# Mutating a minibinder against a bacterial helix-turn-helix protein

The target is a bacterial helix-turn-helix domain-containing protein.

Target sequence: MNMLAHRHLPPTPQDAAIARVSGQALSRFAQARAPLKLRVTDSEQMEPIELPAGAVSLLMEILEAMAAGRGVTIIPENAELSTVQAAEVLNVSRPFLIKLLEDGAIPHRKVGKHRRVRMEDVMSYKAAIDTEREAALDQLAADAQEQDMGYRSK

Starting binder: MEEEERRRRERERMREFLRRHLNRLIILKRHPNKEEFEELLREVKRMAKRNPNSPIYRIFYKKIKKTYKEMFQ

Modelled complex:
């Protein structure tokens, strides 16, 4: 299940366009955080399919990435990440990630000479950081705009 | 036009830079490491010097420097 055998090519322009339209059509349902019932129009006799809210949210993330022309890799929560992968999830450099692990901020274990980090632990750490980062980014943008408007004398 | 796309790419690179370095700052506030904090300062100072017409880098540098002084004096 957790295989990376199909390292993912970026979507074609056509796939990105389809993803963009599909993402727009589904966005309100993802915001509802409720199960979504679908009907497949392939056959006249299919019962509606019900998708759990979590699957709808994940589908939206996939569609957004594809619409932006990015490849998608799905890693199960129970998987263990390399330091390269964990650094990508946290959006930091690999050397910084390694020092973060050595400081004990995120649980890890060694397999031979390599460090492994549970996806679950990385995502828990990431959730708190993402919230604070977006607030800080908004504040930086506000500060820069205030400076451009010349609240200070020349 | 191609100039408009160039500006969009520049804004995207700026946003990625800010997000990456804000992550480092936030993590460093939770798990102080003087050497890594000083490296963060150097990287943002360098970017601010390379982009004097974009005040957001200089404002970010000043914010990081203030936090550094509060933490390490």
């Amino acid at each position: 299940m957790n295989m990376l055998a199909h390292r993912h090519l970026p979507p074609t322009p056509q796939d990105a366009a389809i993803a963009r339209v599909s993402g727009q059509a589904l966005s309100r349902f993802a915001q509802a955080r409720a199960p979504l019932k679908l009907r497949v129009t392939d056959s006249e006799q299919m019962e509606p399919i019900e998708l759990p809210a979590g699957a709808v949210s994940l589908l939206m993330e996939i569609l957004e990435a594809m619409a932006a022309g990015r490849g998608v890799t799905i890693i199960p929560e129970n998987a263990e990440l390399s330091t390269v992968q964990a650094a990508e999830v946290l959006n930091v450099s690999r050397p910084f990630l390694i020092k973060l692990l050595e400081d004990g901020a995120i649980p890890h274990r060694k397999v031979g000479k390599h460090r492994r980090v549970r996806m679950e632990d990385v995502m828990s750490y990431k959730a708190a950081i993402d919230t604070e980062r977006e607030a800080a980014l908004d504040q930086l943008a506000a500060d820069a705009q205030e400076q451009d408007m010349g609240y200070r004398s020349k | 036009m191609e100039e408009e796309e160039r500006r969009r790419r520049e804004r995207e690179r700026m946003r990625e830079f800010l997000r990456r370095h804000l992550n480092r700052l936030i993590i460093l506030k939770r798990h102080p490491n003087k050497e890594e904090f000083e490296e963060l300062l150097r990287e943002v100072k360098r970017m601010a010097k390379r982009n004097p017409n974009s005040p957001i880098y200089r404002i970010f540098y000043k914010k990081i420097k203030k936090t550094y002084k509060e933490m390490f004096q």

All structures and binding outcomes here are predictions from modeled interfaces, not measurements.

## R24E

Binder R24, in helix 1, only grazes target V92. Carrying R24E, the binder is predicted to bind about as well as the starting design, which remains the template, the best design so far. The glutamate lies against target V92 and F96 and hydrogen-bonds to the S93 backbone, but these contacts bring no clear gain.

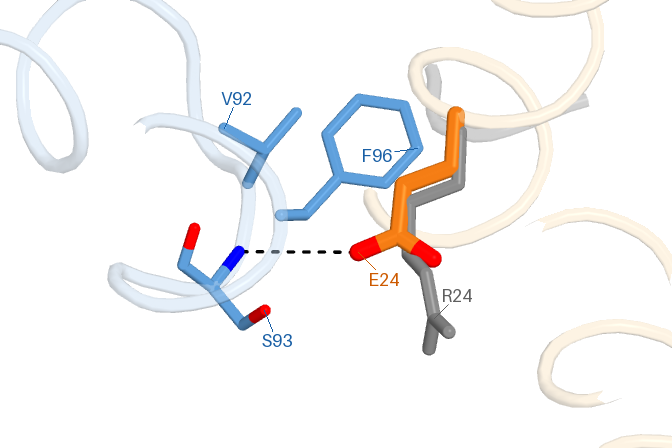
R24E near target V92, S93 and F96, with the old side chain gray, the new one orange and target residues blue. Each close-up shows one of several predicted models, with close polar atoms joined by dashes; some don't hold up in repeat predictions, and the text doesn't count them.

## L28W/H31Y/E35Y

Binder L28 touches target F96, H31 in the following loop touches L100 and A105, and E35 in helix 2 has no steady partner. In prediction, L28W/H31Y/E35Y is a large setback. The mutant cannot be placed reliably on the target. Larger aromatic rings may crowd the surface around F96, though no single mutation can be blamed.

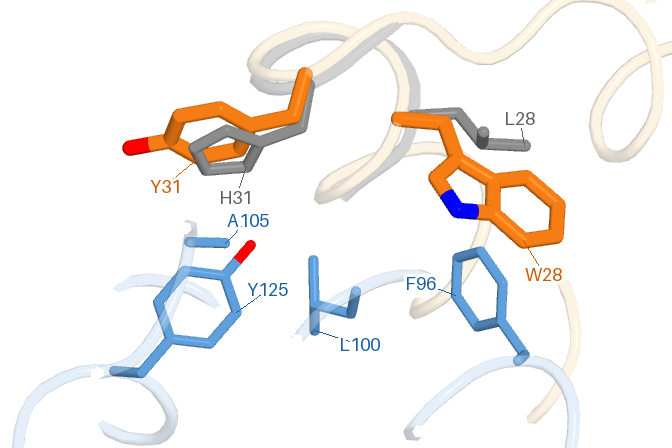
H31Y and L28W laid onto the earlier pose, with target F96, L100, A105 and Y125.

## I26L/I27M

In helix 1, binder I26 meets target I129, E132 and R133, while I27 sits against hydrophobic F96, L100, Y125 and I129. The predicted verdict on I26L/I27M is an impaired binder. Its binding mode is uncertain, so contacts cannot explain the loss. Both replacements are hydrophobic, suggesting that shape matters at one position at least.

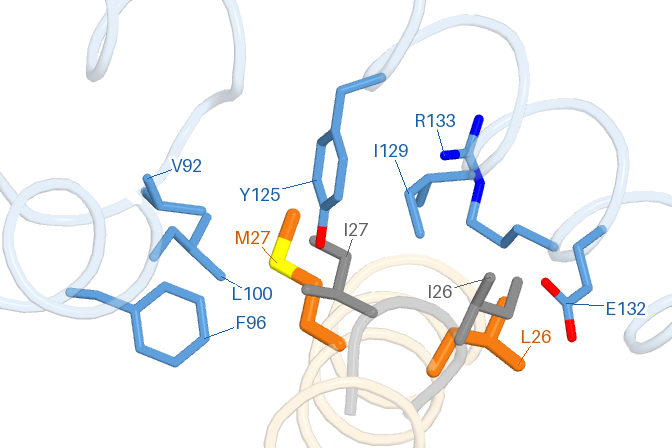
I26L and I27M with target F96, Y125, I129, E132 and R133.

## N23D/I27V/F60N

Binder N23 touches target I129 and hydrogen-bonds to R133, I27 occupies the hydrophobic patch, and F60 in helix 3 rests on L140. The predicted effect of N23D/I27V/F60N is to weaken binding. D23 forms a salt bridge with target R133 but lies near the like charge of D130. The shorter V27 no longer reaches Y125, and N60 sets a polar amide against L140. Any of these could contribute.

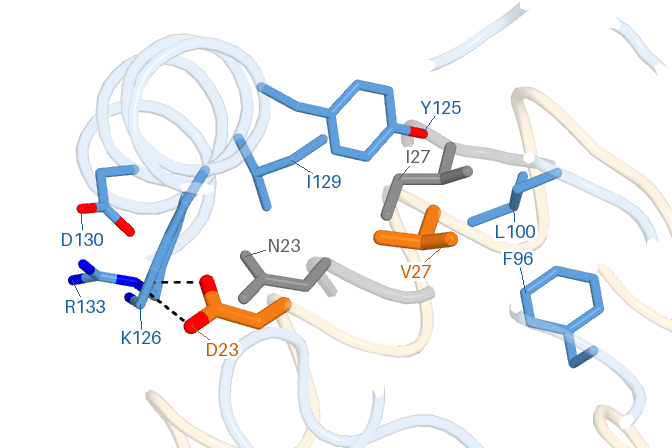
I27V and N23D with target F96, Y125, I129, D130 and R133.

## N23D/I26K

Binder N23 and I26, a helical turn apart, both lie against target I129 and R133. N23D/I26K is expected to lower affinity sharply. No dependable pose emerges. Placing charged groups around the nonpolar I129 may be costly, and the lysine could also repel target R133.

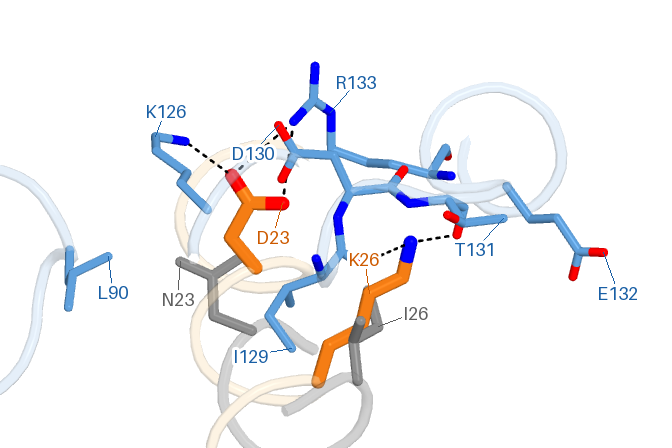
N23D and I26K with target I129, D130, E132 and R133.

## P55I/I59V

In helix 3, binder P55 just brushes target D148, and I59 touches D143, A144 and Q147. For P55I/I59V, the model expects binding to rise, and this mutant becomes the template. I55 lies against target Q147 and D148, while V59 keeps the earlier partners and adds L140. The pair probably seats helix 3 more closely. Replacing proline also restores a backbone NH, which may steady that helix.

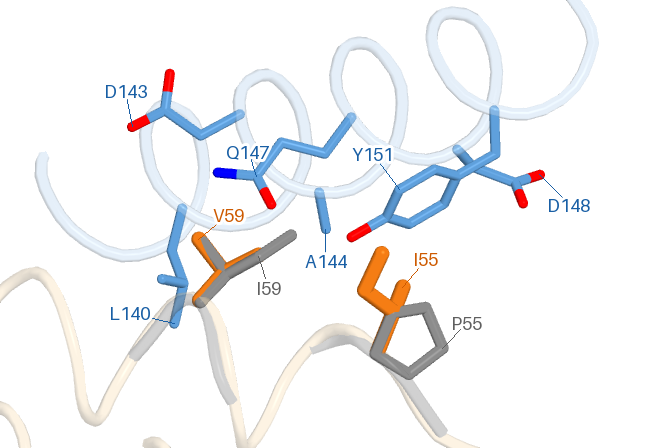
P55I and I59V with target L140, A144, Q147 and D148, the old binder laid onto the new pose.

## R20L/I27T/E36W

Binder R20 hydrogen-bonds to target N91, I27 sits in the hydrophobic patch, and E36 touches F96 and hydrogen-bonds to S93. Carrying R20L/I27T/E36W, the binder is predicted to be severely impaired relative to the template. The model finds no convincing arrangement. Leucine and tryptophan cannot reproduce the old side-chain hydrogen bonds, and threonine brings a hydroxyl to a nonpolar surface, so several causes are plausible.

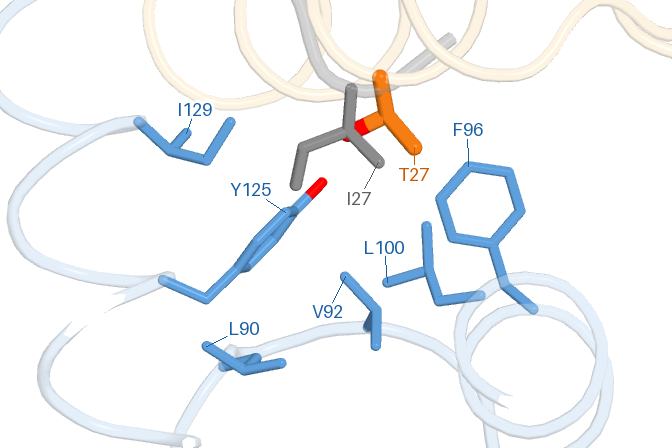
I27T with target F96, L100, Y125 and I129.

## N33D

Binder N33, in the loop after helix 1, touches target F96. In prediction, N33D is an improvement, and it joins the template. The aspartate keeps F96 and forms a salt bridge with target K99. Nearby, binder H31 gains a hydrogen bond to D103, and the P32 backbone gains one to K99. Adding charge with almost no change in size likely draws the loop toward the lysine.

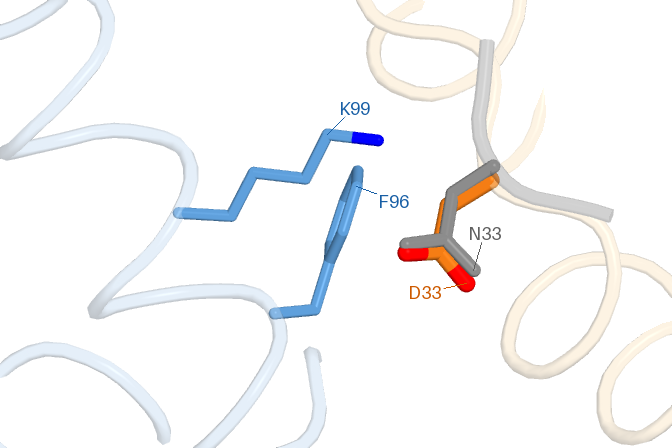
N33D with target F96 and K99.

## R30M

Binder R30, at the end of helix 1, touches target I129 and forms a salt bridge with E132. The predicted verdict on R30M is a poorer binder. Methionine only skims target Y125 and I129, the salt bridge disappears, and binder N23 loses its hydrogen bond to R133. A positive charge facing E132 appears more useful here than a nonpolar chain.

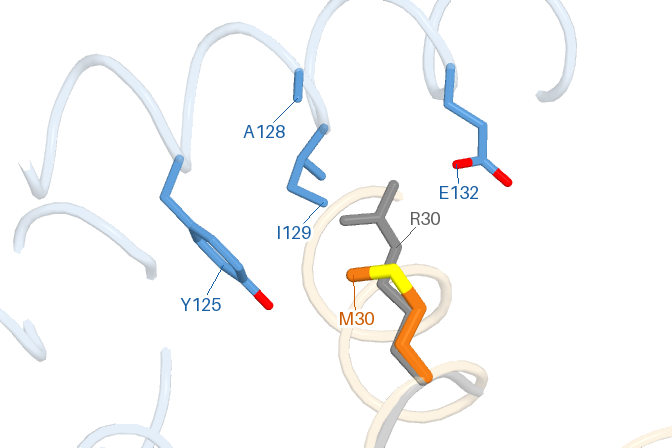
R30M with target Y125, I129 and E132.

## L28V/E36A

Binder L28 and E36 both touch target F96, and E36 also hydrogen-bonds to the side chain and backbone of S93. What L28V/E36A does to predicted binding is weaken it. Both smaller residues still reach F96, but the bonds to S93 vanish. New contacts from binder R24 to N91 and from I27 to V92 do not compensate. The cost may lie in the lost bonds, thinner coverage of F96, or both.

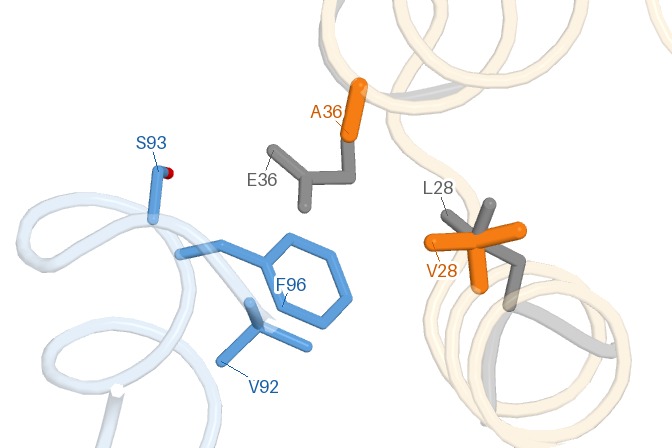
L28V and E36A with target V92, S93 and F96.

## R24M/I27M/R30K

Binder R24 grazes target N91, V92 and S93; I27 touches F96, L100, Y125 and I129; and R30 touches I129 and pairs with E132. R24M/I27M/R30K is expected to raise affinity, and the mutant becomes the template.

M24 rests on target F96, M27 exchanges L100 for V92, and K30 preserves the E132 salt bridge. Flexible methionines may mold to the hydrophobic patch well enough to offset several lost polar links: binder R20 to N91, D33 to K99 (now a simple contact) and E36 to the S93 backbone. The credit belongs to the set. I27M fared poorly alongside I26L, so either that leucine was responsible or methionine depends on its neighbors.

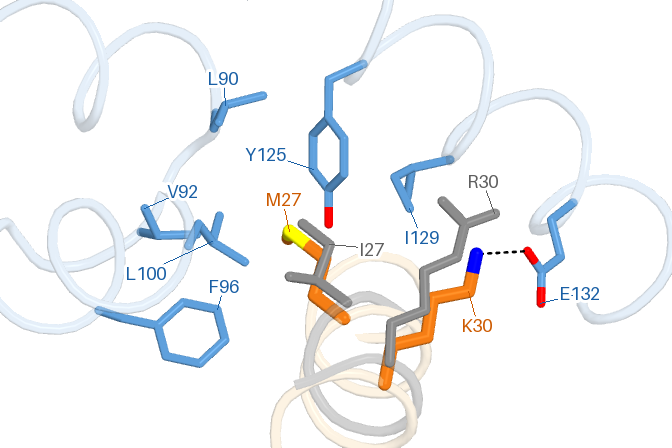
I27M and R30K with target V92, F96, Y125, I129 and E132.

## N23D/I55P/I56G

Binder N23 now hydrogen-bonds to both target D130 and R133. I55 touches Q147 and D148, and I56 touches L140 and A144. For N23D/I55P/I56G, the model expects binding to fall steeply. Neither P55 nor G56 holds a steady contact, and both residues tend to destabilize helices. D23 again pairs with target R133 at the price of facing D130, and binder I26 loses I129. Damage at both sites probably adds up.

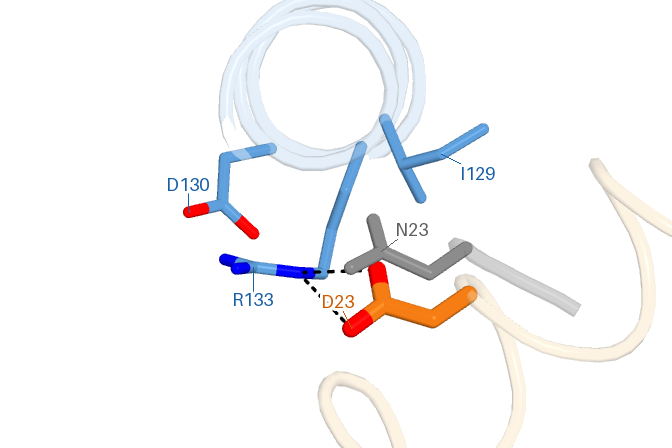
N23D with target I129, D130 and R133.

## N23Y/L28R

Binder N23 lies among target I129, D130 and R133, and L28 rests on F96. Carrying N23Y/L28R, the binder is predicted to bind far more weakly than the template. Its placement is unresolved. Tyrosine may be too large for the asparagine's site, while arginine brings charge to a hydrophobic contact.

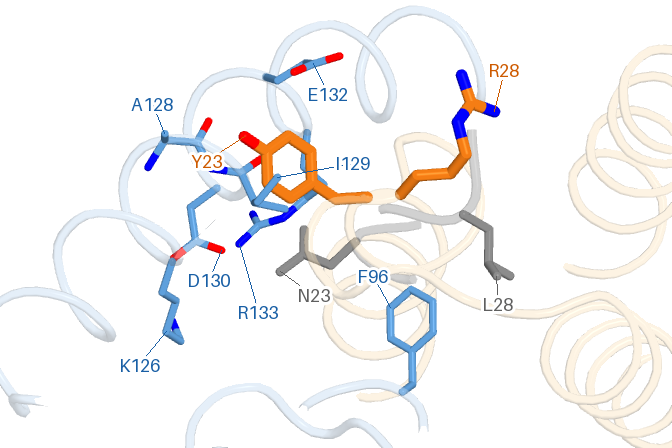
N23Y and L28R laid onto the earlier pose, with target F96, I129, D130 and R133.

## P32N/I55E/I56L

The backbone of binder P32 hydrogen-bonds to target K99, I55 touches Q147 and D148, and I56 touches L140 and A144. In prediction, P32N/I55E/I56L is a major setback. N32 keeps the backbone bond and L56 keeps its partners, while E55 adds target A144 but places a negative charge near D148. Repulsion is the most visible explanation, although a looser loop or the altered branching at 56 could contribute.

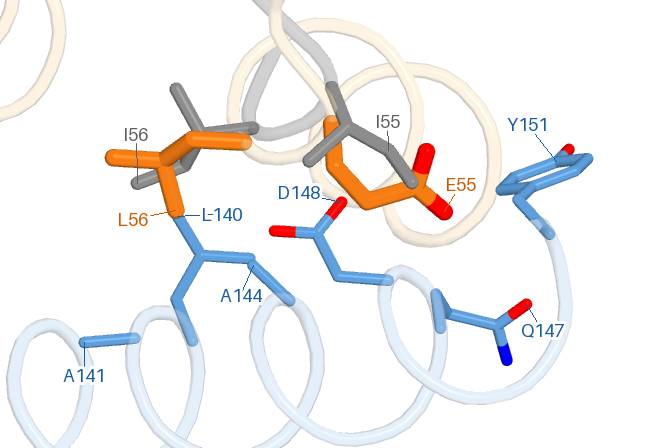
I55E and I56L with target L140, A144, Q147 and D148.

## L22F/L28V

In helix 1, binder L22 touches target R133, A136 and L137, and L28 touches F96. The predicted verdict on L22F/L28V is an impaired binder. F22 extends to target L140, V28 retains F96, and binder E36 regains its bond to the S93 backbone, but N23 no longer rests against R133. The ring may nudge its neighbor aside. Alternatively, valine, which favors helices less than leucine does, may be the liability in both mutants that carry L28V.

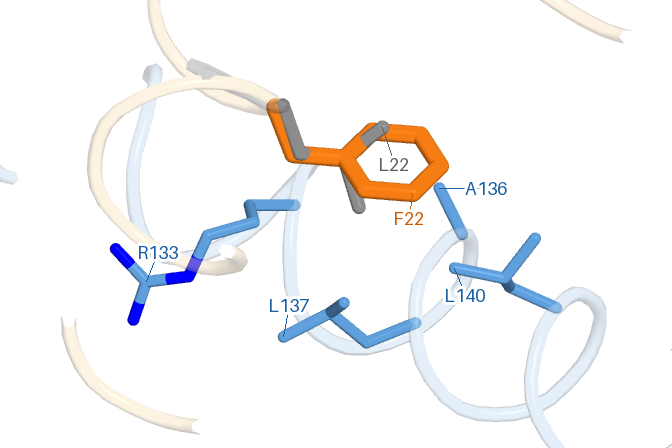
L22F with target R133, A136, L137 and L140.

## L22I

Binder L22 again starts against target R133, A136 and L137. The predicted effect of L22I is to leave binding about as it is, and the template is retained. Isoleucine keeps target R133 and L137 but loses A136, suggesting some tolerance of shape at this size.

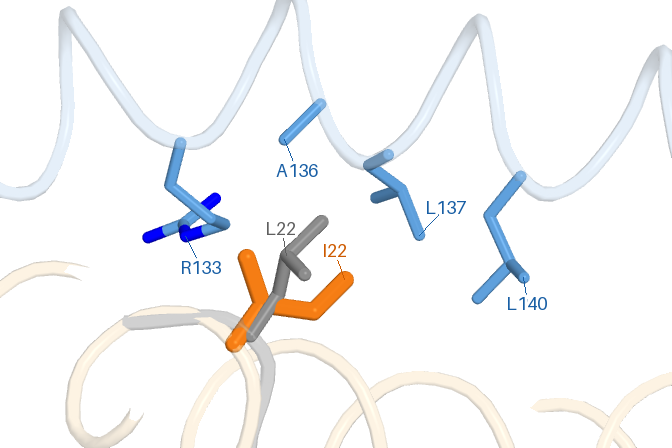
L22I with target R133, A136, L137 and L140.

## What the target wants from a binder

The best design carries R24M/I27M/R30K/N33D/P55I/I59V. It is predicted to bind far better than the starting design, with a confidently modeled interface.

Final binder: MEEEERRRRERERMREFLRRHLNMLIMLKKHPDKEEFEELLREVKRMAKRNPNSIIYRVFYKKIKKTYKEMFQ

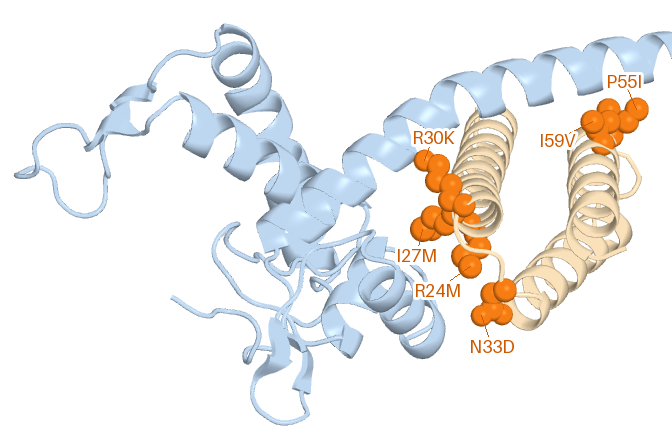
The final complex, with the target pale blue, the binder pale orange and side chains that differ from the start as orange spheres.

The predictions favor nonpolar coverage of two target surfaces. Around V92, F96, Y125 and I129, binder M24, I26, M27 and L28 supply aliphatic side chains. Along the target helix from R133 to D148, binder L18, leucine or isoleucine at 22, and I55, I56, V59 and F60 do the same hydrophobic work.

The favored polar residues match their target neighbors: a small, neutral N23 between oppositely charged D130 and R133, a positive residue at 30 facing E132, H31 beside D103, an acidic D33 near K99, and E36 hydrogen-bonding to S93.

The predictions argue against removing the charge at binder position 30. More tentatively, since these mutations came in groups, they disfavor acids facing target D130 or D148, bulky aromatics at binder positions 22, 23 and 28, smaller or polar replacements in the hydrophobic patch, and proline or glycine at 55 and 56. Extra contacts alone do not ensure better predicted binding; size and charge must also suit the site.